The target is a DUF1330 domain-containing protein from unclassified Paracoccaceae.

Target sequence: MSKVVCIVTYKEITDQAKLAAYAAMAPATVEKYGGQFLARGYPVALRESGQQERTVVGIWESIDVALQWYESPEYKECLEVLGDGALHDIKFLDHI

Starting nanobody, numbered sequentially along the chain: EVQLVESGGGLVQAGGSLRLSCVASGIVGRMDFLAWYRQPPGNERDWVATINGEKTDYADSVKGRFTVSRDNAKNTLYLQMNSLEPEDTATYYCWDVDRDIWGQGTLVTVSS

The predicted pose of the binder on its target:
Amino acid sequence: MSKVVCIVTYKEITDQAKLAAYAAMAPATVEKYGGQFLARGYPVALRESGQQERTVVGIWESIDVALQWYESPEYKECLEVLGDGALHDIKFLDHI
Amino acid sequence: EVQLVESGGGLVQAGGSLRLSCVASGIVGRMDFLAWYRQPPGNERDWVATINGEKTDYADSVKGRFTVSRDNAKNTLYLQMNSLEPEDTATYYCWDVDRDIWGQGTLVTVSS
Repeated sequence: MSKVVCIVTYKEITDQAKLAAYAAMAPATVEKYGGQFLARGYPVALRESGQQERTVVGIWESIDVALQWYESPEYKECLEVLGDGALHDIKFLDHI
Repeated sequence: EVQLVESGGGLVQAGGSLRLSCVASGIVGRMDFLAWYRQPPGNERDWVATINGEKTDYADSVKGRFTVSRDNAKNTLYLQMNSLEPEDTATYYCWDVDRDIWGQGTLVTVSS
């Protein structure tokens, strides 16, 4: 079972209070389910069609573990706190 | 080791102004996602303002009166507070959201 890389970009941020409240809770759920953050922030450099979007990169032991986290009650609570405050674009890729 | 230290608090009369600073030490990389919170006496910590990338946002109770800014060359977050009211009395904290580090707080007291 290969590890997976999760790449999150923020397509829209419309409520910074909701996003901050989400950010106070969500990292603990990632850790609980075995995820690890590799990067969080804005691009330090852009090339070609690169967009200045807040981006988060994490790694998980497998797709099954990553989806167990994403679908967990704990993370669903974080998503309810976030509400319509931001729009995620989330992708999972096999780590090579 | 990263530390955040707030300063600029004090006693001020209603209608007055204060500028809070939050200086970071030991930072590696940029401070992209930063917030001010406040804790009124005997109450929970409430969100005040955020600077996230180039965007800022404010709690309704402080819009038009408070301005958040950042100087990455000095690793410093600022909160300019104008037209202060007694209900603004609180301990003000800065938070580096991505590093999950809070300052120790600076007390602001607004007398009527």

All structures and binding outcomes here are computed predictions, not measurements.

## Step 1: F33T

The F33T variant is predicted to bind far worse than the starting design. In the binder's CDR1 loop, F33 rests against target L19 and R54, whereas the threonine variant has no reliable bound position. Threonine is probably too short and polar to replace an aromatic ring against leucine and the long arm of arginine.

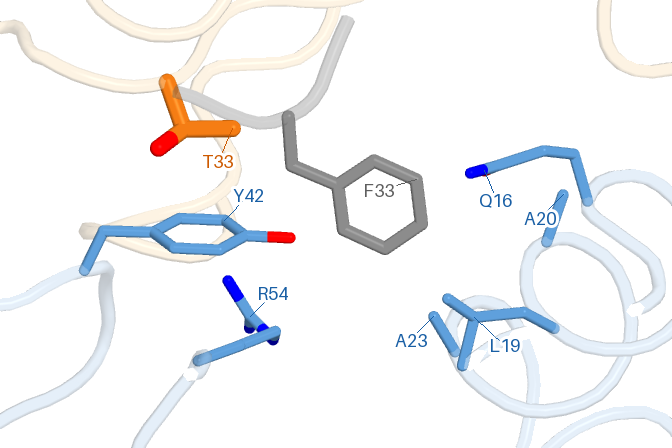
F33T near target L19, A20 and R54, with the old side chain in gray, the new one in orange and target residues in blue. Throughout, dashed lines are the polar contacts of just the one model drawn; some don't hold up in repeat predictions, and the text doesn't count them.

## Step 2: F33Q

Swapped into the running best, still the starting design, F33Q impairs predicted binding. Again the binder cannot be placed with confidence. Glutamine reaches farther than threonine, so length alone seems not to satisfy target L19 and R54, which may need a flat, hydrophobic partner.

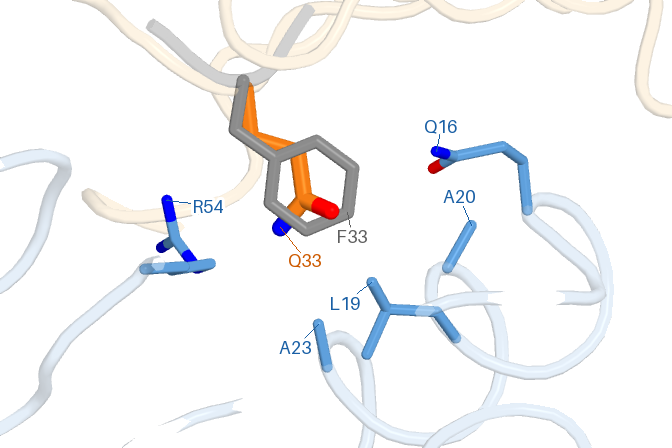
F33Q with target L19, A20, A23 and R54.

## Step 3: G53L

The binder receives G53L, and predicted binding stays about the same. G53 in CDR2 only grazes target Y42, while leucine packs against target Y42 and Q52. Binder E54 also gains contacts, but binder D32 loses its hydrogen bond to the backbone of target Y42, and binder N52 stops packing against target Q16. Gains and losses appear to cancel, and glycine stays.

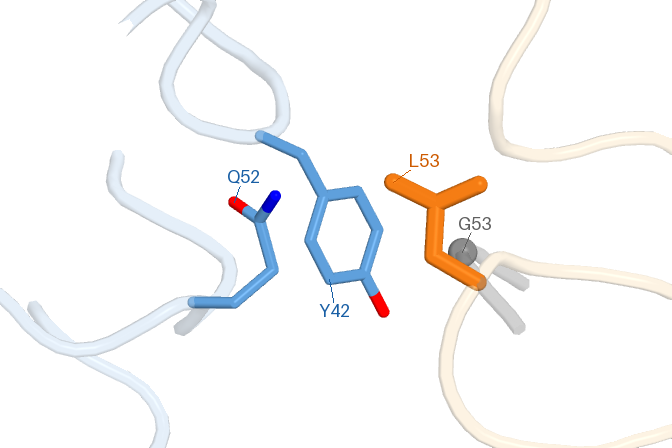
G53L beside target Y42 and Q52.

## Step 4: E54D and R99E

Together, E54D and R99E help predicted binding. Position 54 in CDR2 has no lasting contact with the target before or after. R99 in CDR3 has none either, but E99 brushes target R40. Elsewhere, binder V97 settles against target A20, and binder D57 no longer sits close to the like charge of target D15.

Trading a positive charge for a negative one near an arginine is a plausible benefit, though neither mutation is tested alone. Both are carried forward in the new running best.

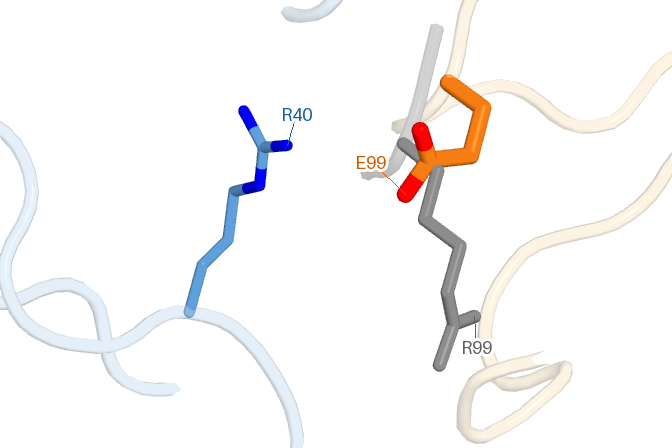
R99E beside target R40.

## Step 5: F33Y, N52I and V97A

The variant with F33Y, N52I and V97A is expected to bind about as well as the running best. Y33 keeps the contact with target L19, reaches A23 and hydrogen bonds to the backbone of L19 and A20. In CDR2, I52 gives up asparagine's hydrogen bonds to target Q16 and Y42 and lies against Y42 and R54. Binder A97 loses valine's contact with target A20.

Position 33 thus seems to accept another aromatic ring, although the individual effects may offset one another. None of these mutations is kept.

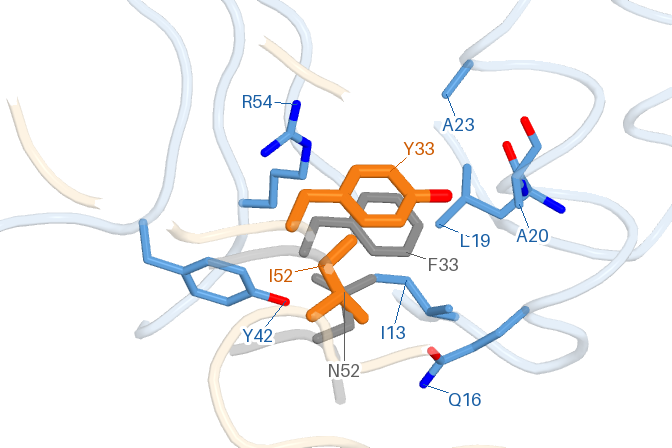
F33Y and N52I among target Q16, L19, A20, A23, Y42 and R54.

## Step 6: W95H

Introduced into the running best, W95H leaves predicted binding essentially unaltered. W95 in CDR3 covers target A20 and A24, while the smaller histidine only skims A24. Binder F33 picks up target A23, which may compensate. The large ring appears dispensable here, but with nothing gained, W95 stays.

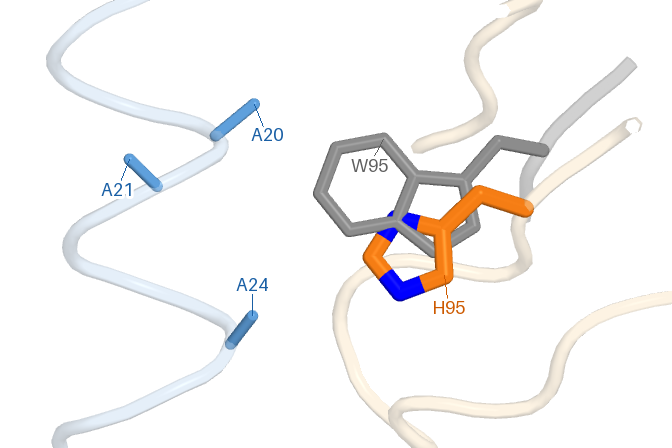
W95H facing target A20, A21 and A24.

## Step 7: R30L and D98P

The binder takes R30L and D98P, and the predicted outcome is a decline. In CDR1, R30 leans on target V44, whereas L30 merely grazes target R40. In CDR3, D98 makes a backbone hydrogen bond to target R40 and a salt bridge with target R54, but P98 retains only the packing against R40.

Proline has neither a charge nor a backbone NH, which could explain the decline, though R30L may contribute. A new salt bridge from binder D32 to target R54 does not rescue the variant.

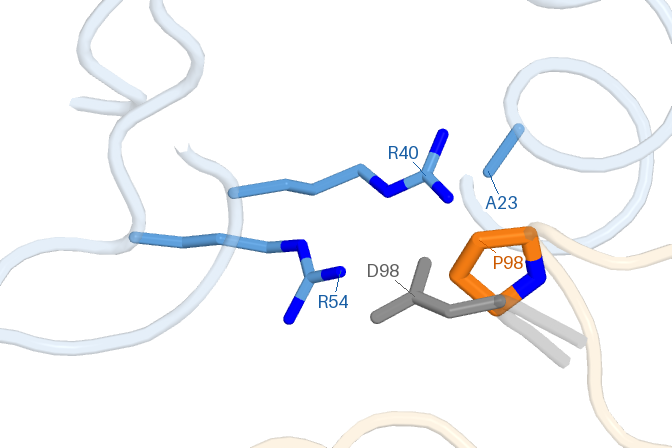
D98P with target A23, R40 and R54.

## Step 8: N52D

The N52D mutation hurts predicted binding. Binder N52 hydrogen bonds to target Q16 and Y42, and aspartate still touches both but loses the bond to Q16. The isoleucine variant in step 5 also lacks that bond, with no net decline, so the likelier problem is the cost of partly burying a negative charge.

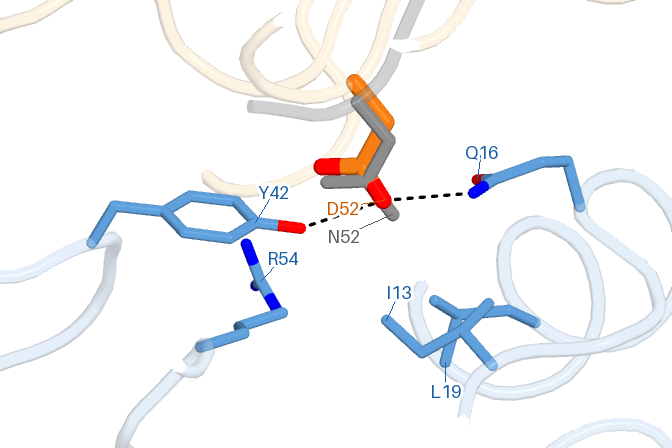
N52D near target I13, Q16 and Y42.

## Step 9: F33T, T50S and D100G

With F33T, T50S and D100G, the nanobody is predicted to bind far worse, and no dependable complex emerges. In the running best, F33 contacts target L19, A20 and R54, T50 in CDR2 meets target Q16, and D100 in CDR3 brushes target A24. F33T is the main suspect, given its effect alone in step 1, but the other mutations are not cleared.

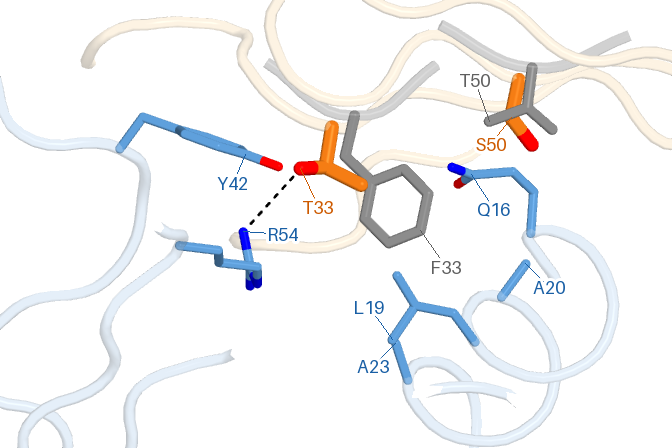
F33T and T50S with target Q16, L19, A20 and R54.

## Step 10: D32S, D57S and D100S

Placed in the running best, D32S, D57S and D100S weaken modelled binding. D32 in CDR1 packs against target Y42 and hydrogen bonds to its backbone, while S32 makes only glancing contact there. In CDR2, S57 meets target Q16 as aspartate does, and binder position 100 remains peripheral. Binder V97 also loses target A20. Serine's shorter reach at position 32 is a reasonable explanation, though this step does not isolate it.

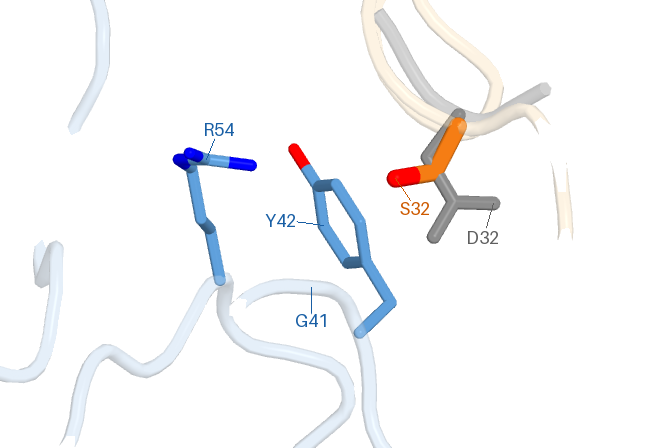
D32S beside target G41, Y42 and R54.

## Step 11: T50Y

The binder receives T50Y, and the predicted outcome is an improvement. T50 touches only target Q16, whereas tyrosine extends across Q16, A17 and A20 on the target helix. The small alanine side chains probably leave a flat surface that a ring can cover. Y50 joins D54 and E99 in the running best.

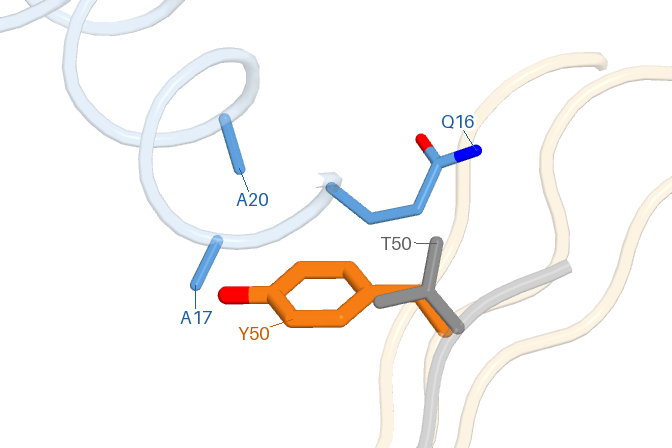
T50Y alongside target Q16, A17 and A20.

## Step 12: N52L

The N52L mutation lowers predicted binding. Leucine keeps the packing against target Q16 and Y42 and adds target I13, but it cannot form asparagine's hydrogen bonds. In this design, with Y50 nearby, the added hydrophobic contact apparently does not repay the loss, and N52 stays.

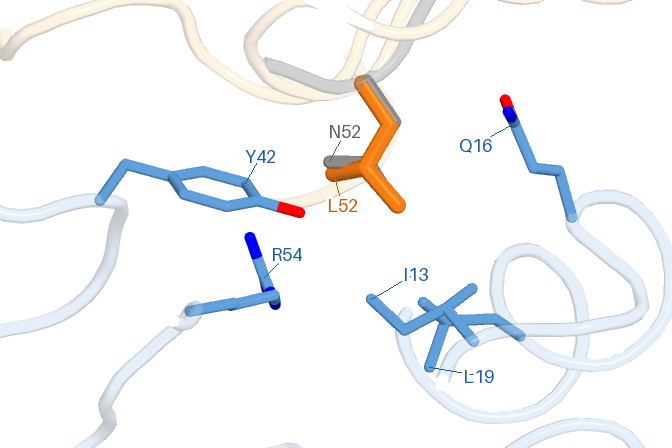
N52L among target I13, Q16 and Y42.

## Step 13: M31Q and N52L

The variant pairing M31Q with N52L is predicted to bind worse than the running best. L52 again exchanges hydrogen bonds for contact with target I13. Position 31 in CDR1 makes no persistent contact as either methionine or glutamine, and the outcome resembles that of N52L alone.

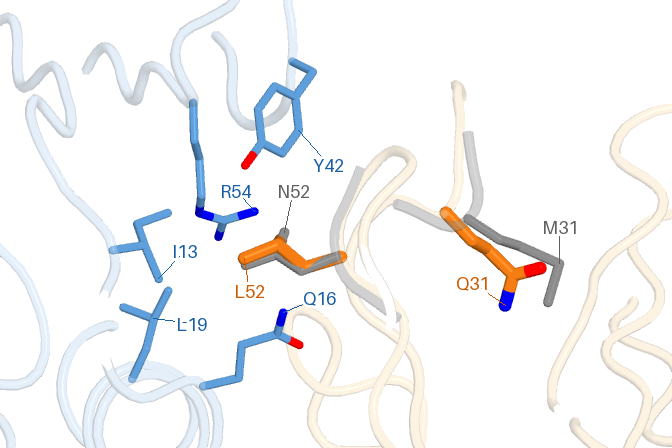
N52L and M31Q with target I13, Q16, L19 and Y42.

## Step 14: Y50R, N52D and D98P

Swapped into the running best, Y50R, N52D and D98P severely impair predicted binding. The variant has no trustworthy placement, so only the old contacts offer clues. The mutations remove the ring covering the target helix, the amide bonded to target Q16 and Y42, and the charge paired with target R54. N52D and D98P have each featured in a decline, and their costs may add to any from Y50R.

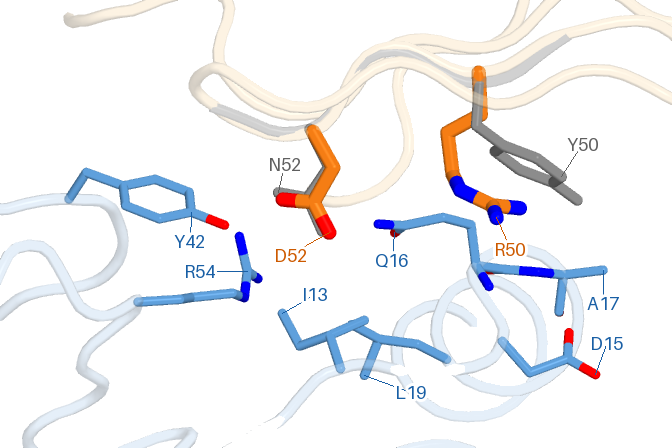
N52D and Y50R, overlaid on the earlier design's pose, with target D15, Q16, A17 and Y42.

## Step 15: N52F and D100Y

The binder takes N52F and D100Y, and predicted binding falls sharply, with no convincing bound arrangement. Phenylalanine cannot reproduce the hydrogen bonds from N52 to target Q16 and Y42, and it may be too bulky for that space. D100 hardly reaches target A24, but a large tyrosine there could also interfere.

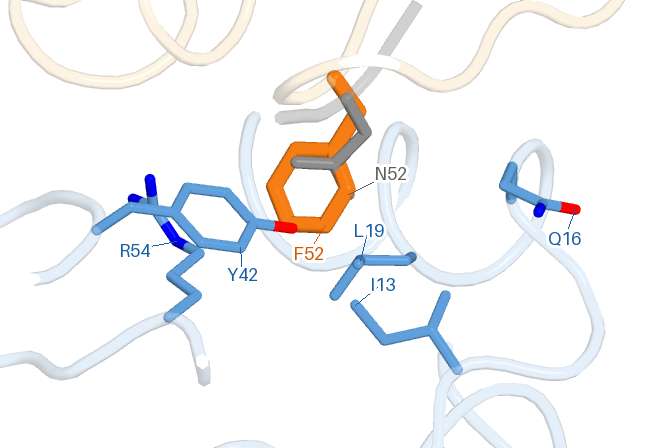
N52F near target I13, Q16, Y42 and R54.

## Step 16: Y50H, N52Y and W95Y

Together, Y50H, N52Y and W95Y greatly hurt predicted binding. The binder's position becomes uncertain once its contacts with target Q16, A17, A20, A24 and Y42 are all altered. As in step 15, a ring at binder position 52 may cause crowding, though smaller rings at 50 and 95 could also cover the helix less well.

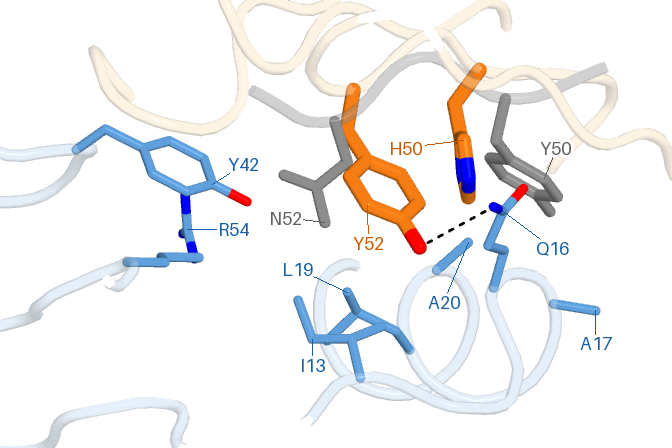
N52Y and Y50H with target Q16, A17, A20 and Y42.

## Step 17: F33R

The F33R variant is expected to bind far worse. F33 sits against target L19 and A20 in the running best, and with arginine no reliable complex is found. A flexible, charged side chain probably suits this hydrophobic patch poorly, especially near target R54. Threonine, glutamine and arginine all point to a need for the ring that tyrosine preserves.

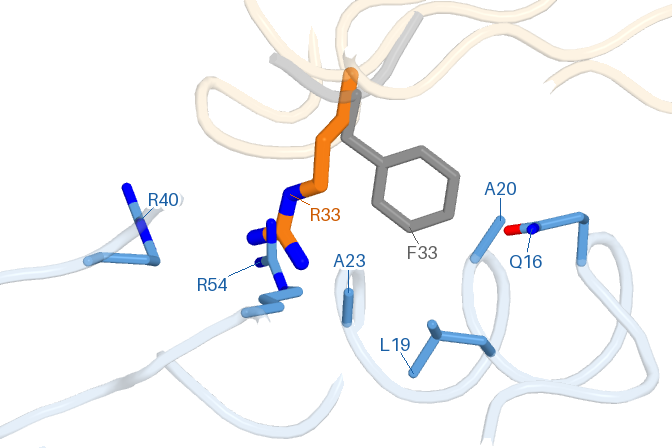
F33R, overlaid on the earlier design's pose, with target L19, A20, R40 and R54.

## Step 18: M31Q, Y50T and N52L

Introduced into the running best, M31Q, Y50T and N52L boost predicted binding, and all are kept. Q31 still makes no lasting contact, and L52 trades asparagine's hydrogen bonds for packing that spans target I13, Q16 and Y42. T50 gives up target A17 and A20 but hydrogen bonds to Q16.

Binder D57 now bonds to the backbone of target Q16, despite coming close to the like charge of target D15. The salt bridge with target R40 passes from binder E99 to D98, and binder V97 loses target A20.

This variant differs from that of step 13 only at position 50, so alongside Q31 and L52, threonine is favored over tyrosine. That reverses the preference in step 11. Perhaps the smaller threonine leaves room for leucine while giving target Q16 a replacement hydrogen-bond partner.

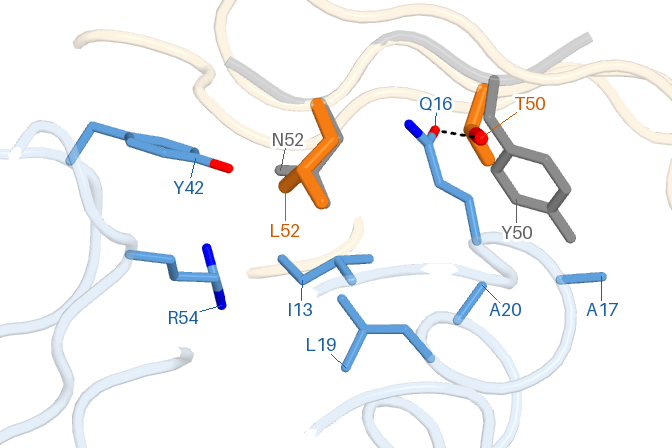
N52L and Y50T among target I13, Q16, A17, A20 and Y42.

## What the target wants

The best design overall comes from step 18. It carries M31Q, N52L, E54D and R99E, has a confidently modelled interface, and is predicted to bind far better than the start.

Final sequence: EVQLVESGGGLVQAGGSLRLSCVASGIVGRQDFLAWYRQPPGNERDWVATILGDKTDYADSVKGRFTVSRDNAKNTLYLQMNSLEPEDTATYYCWDVDEDIWGQGTLVTVSS

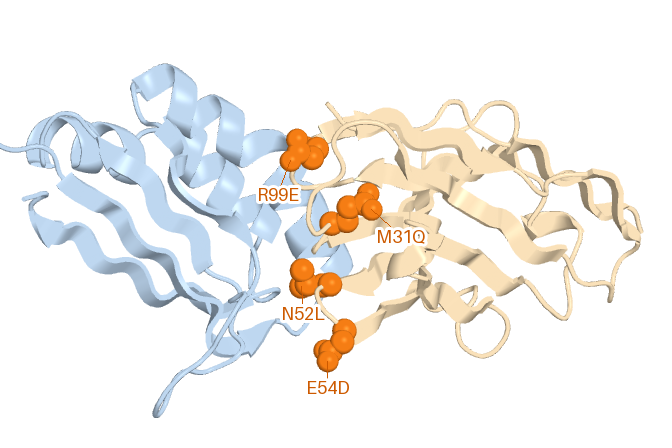
The whole final complex, with the target in pale blue, the binder in pale orange and side chains that differ from the start as orange spheres.

The predictions most clearly favor an aromatic ring at binder position 33, against target L19 and A20. They also favor keeping binder D32, which bonds to the backbone of target Y42, and binder D98, which pairs with target R40 and R54, although both are tested only in combinations. Binder D54 and E99 are favored as a pair. Around this core, binder R30 meets target V44, while framework W47 and the more tolerant position 95 cover the target helix.

Binder positions 50 and 52 are best chosen together. Tyrosine at 50 suits asparagine at 52, but the best predicted design combines a small hydrogen-bonding threonine for target Q16 with a leucine reaching target I13 and Y42, supported by binder K55 and D57 bonding to Q16.

The predictions disfavor polar or charged residues without a ring at 33, aspartate at 52, and L52 alongside Y50. Less certainly, because other mutations accompany them, they also argue against aromatic rings at 52, serine at 32 and proline at 98.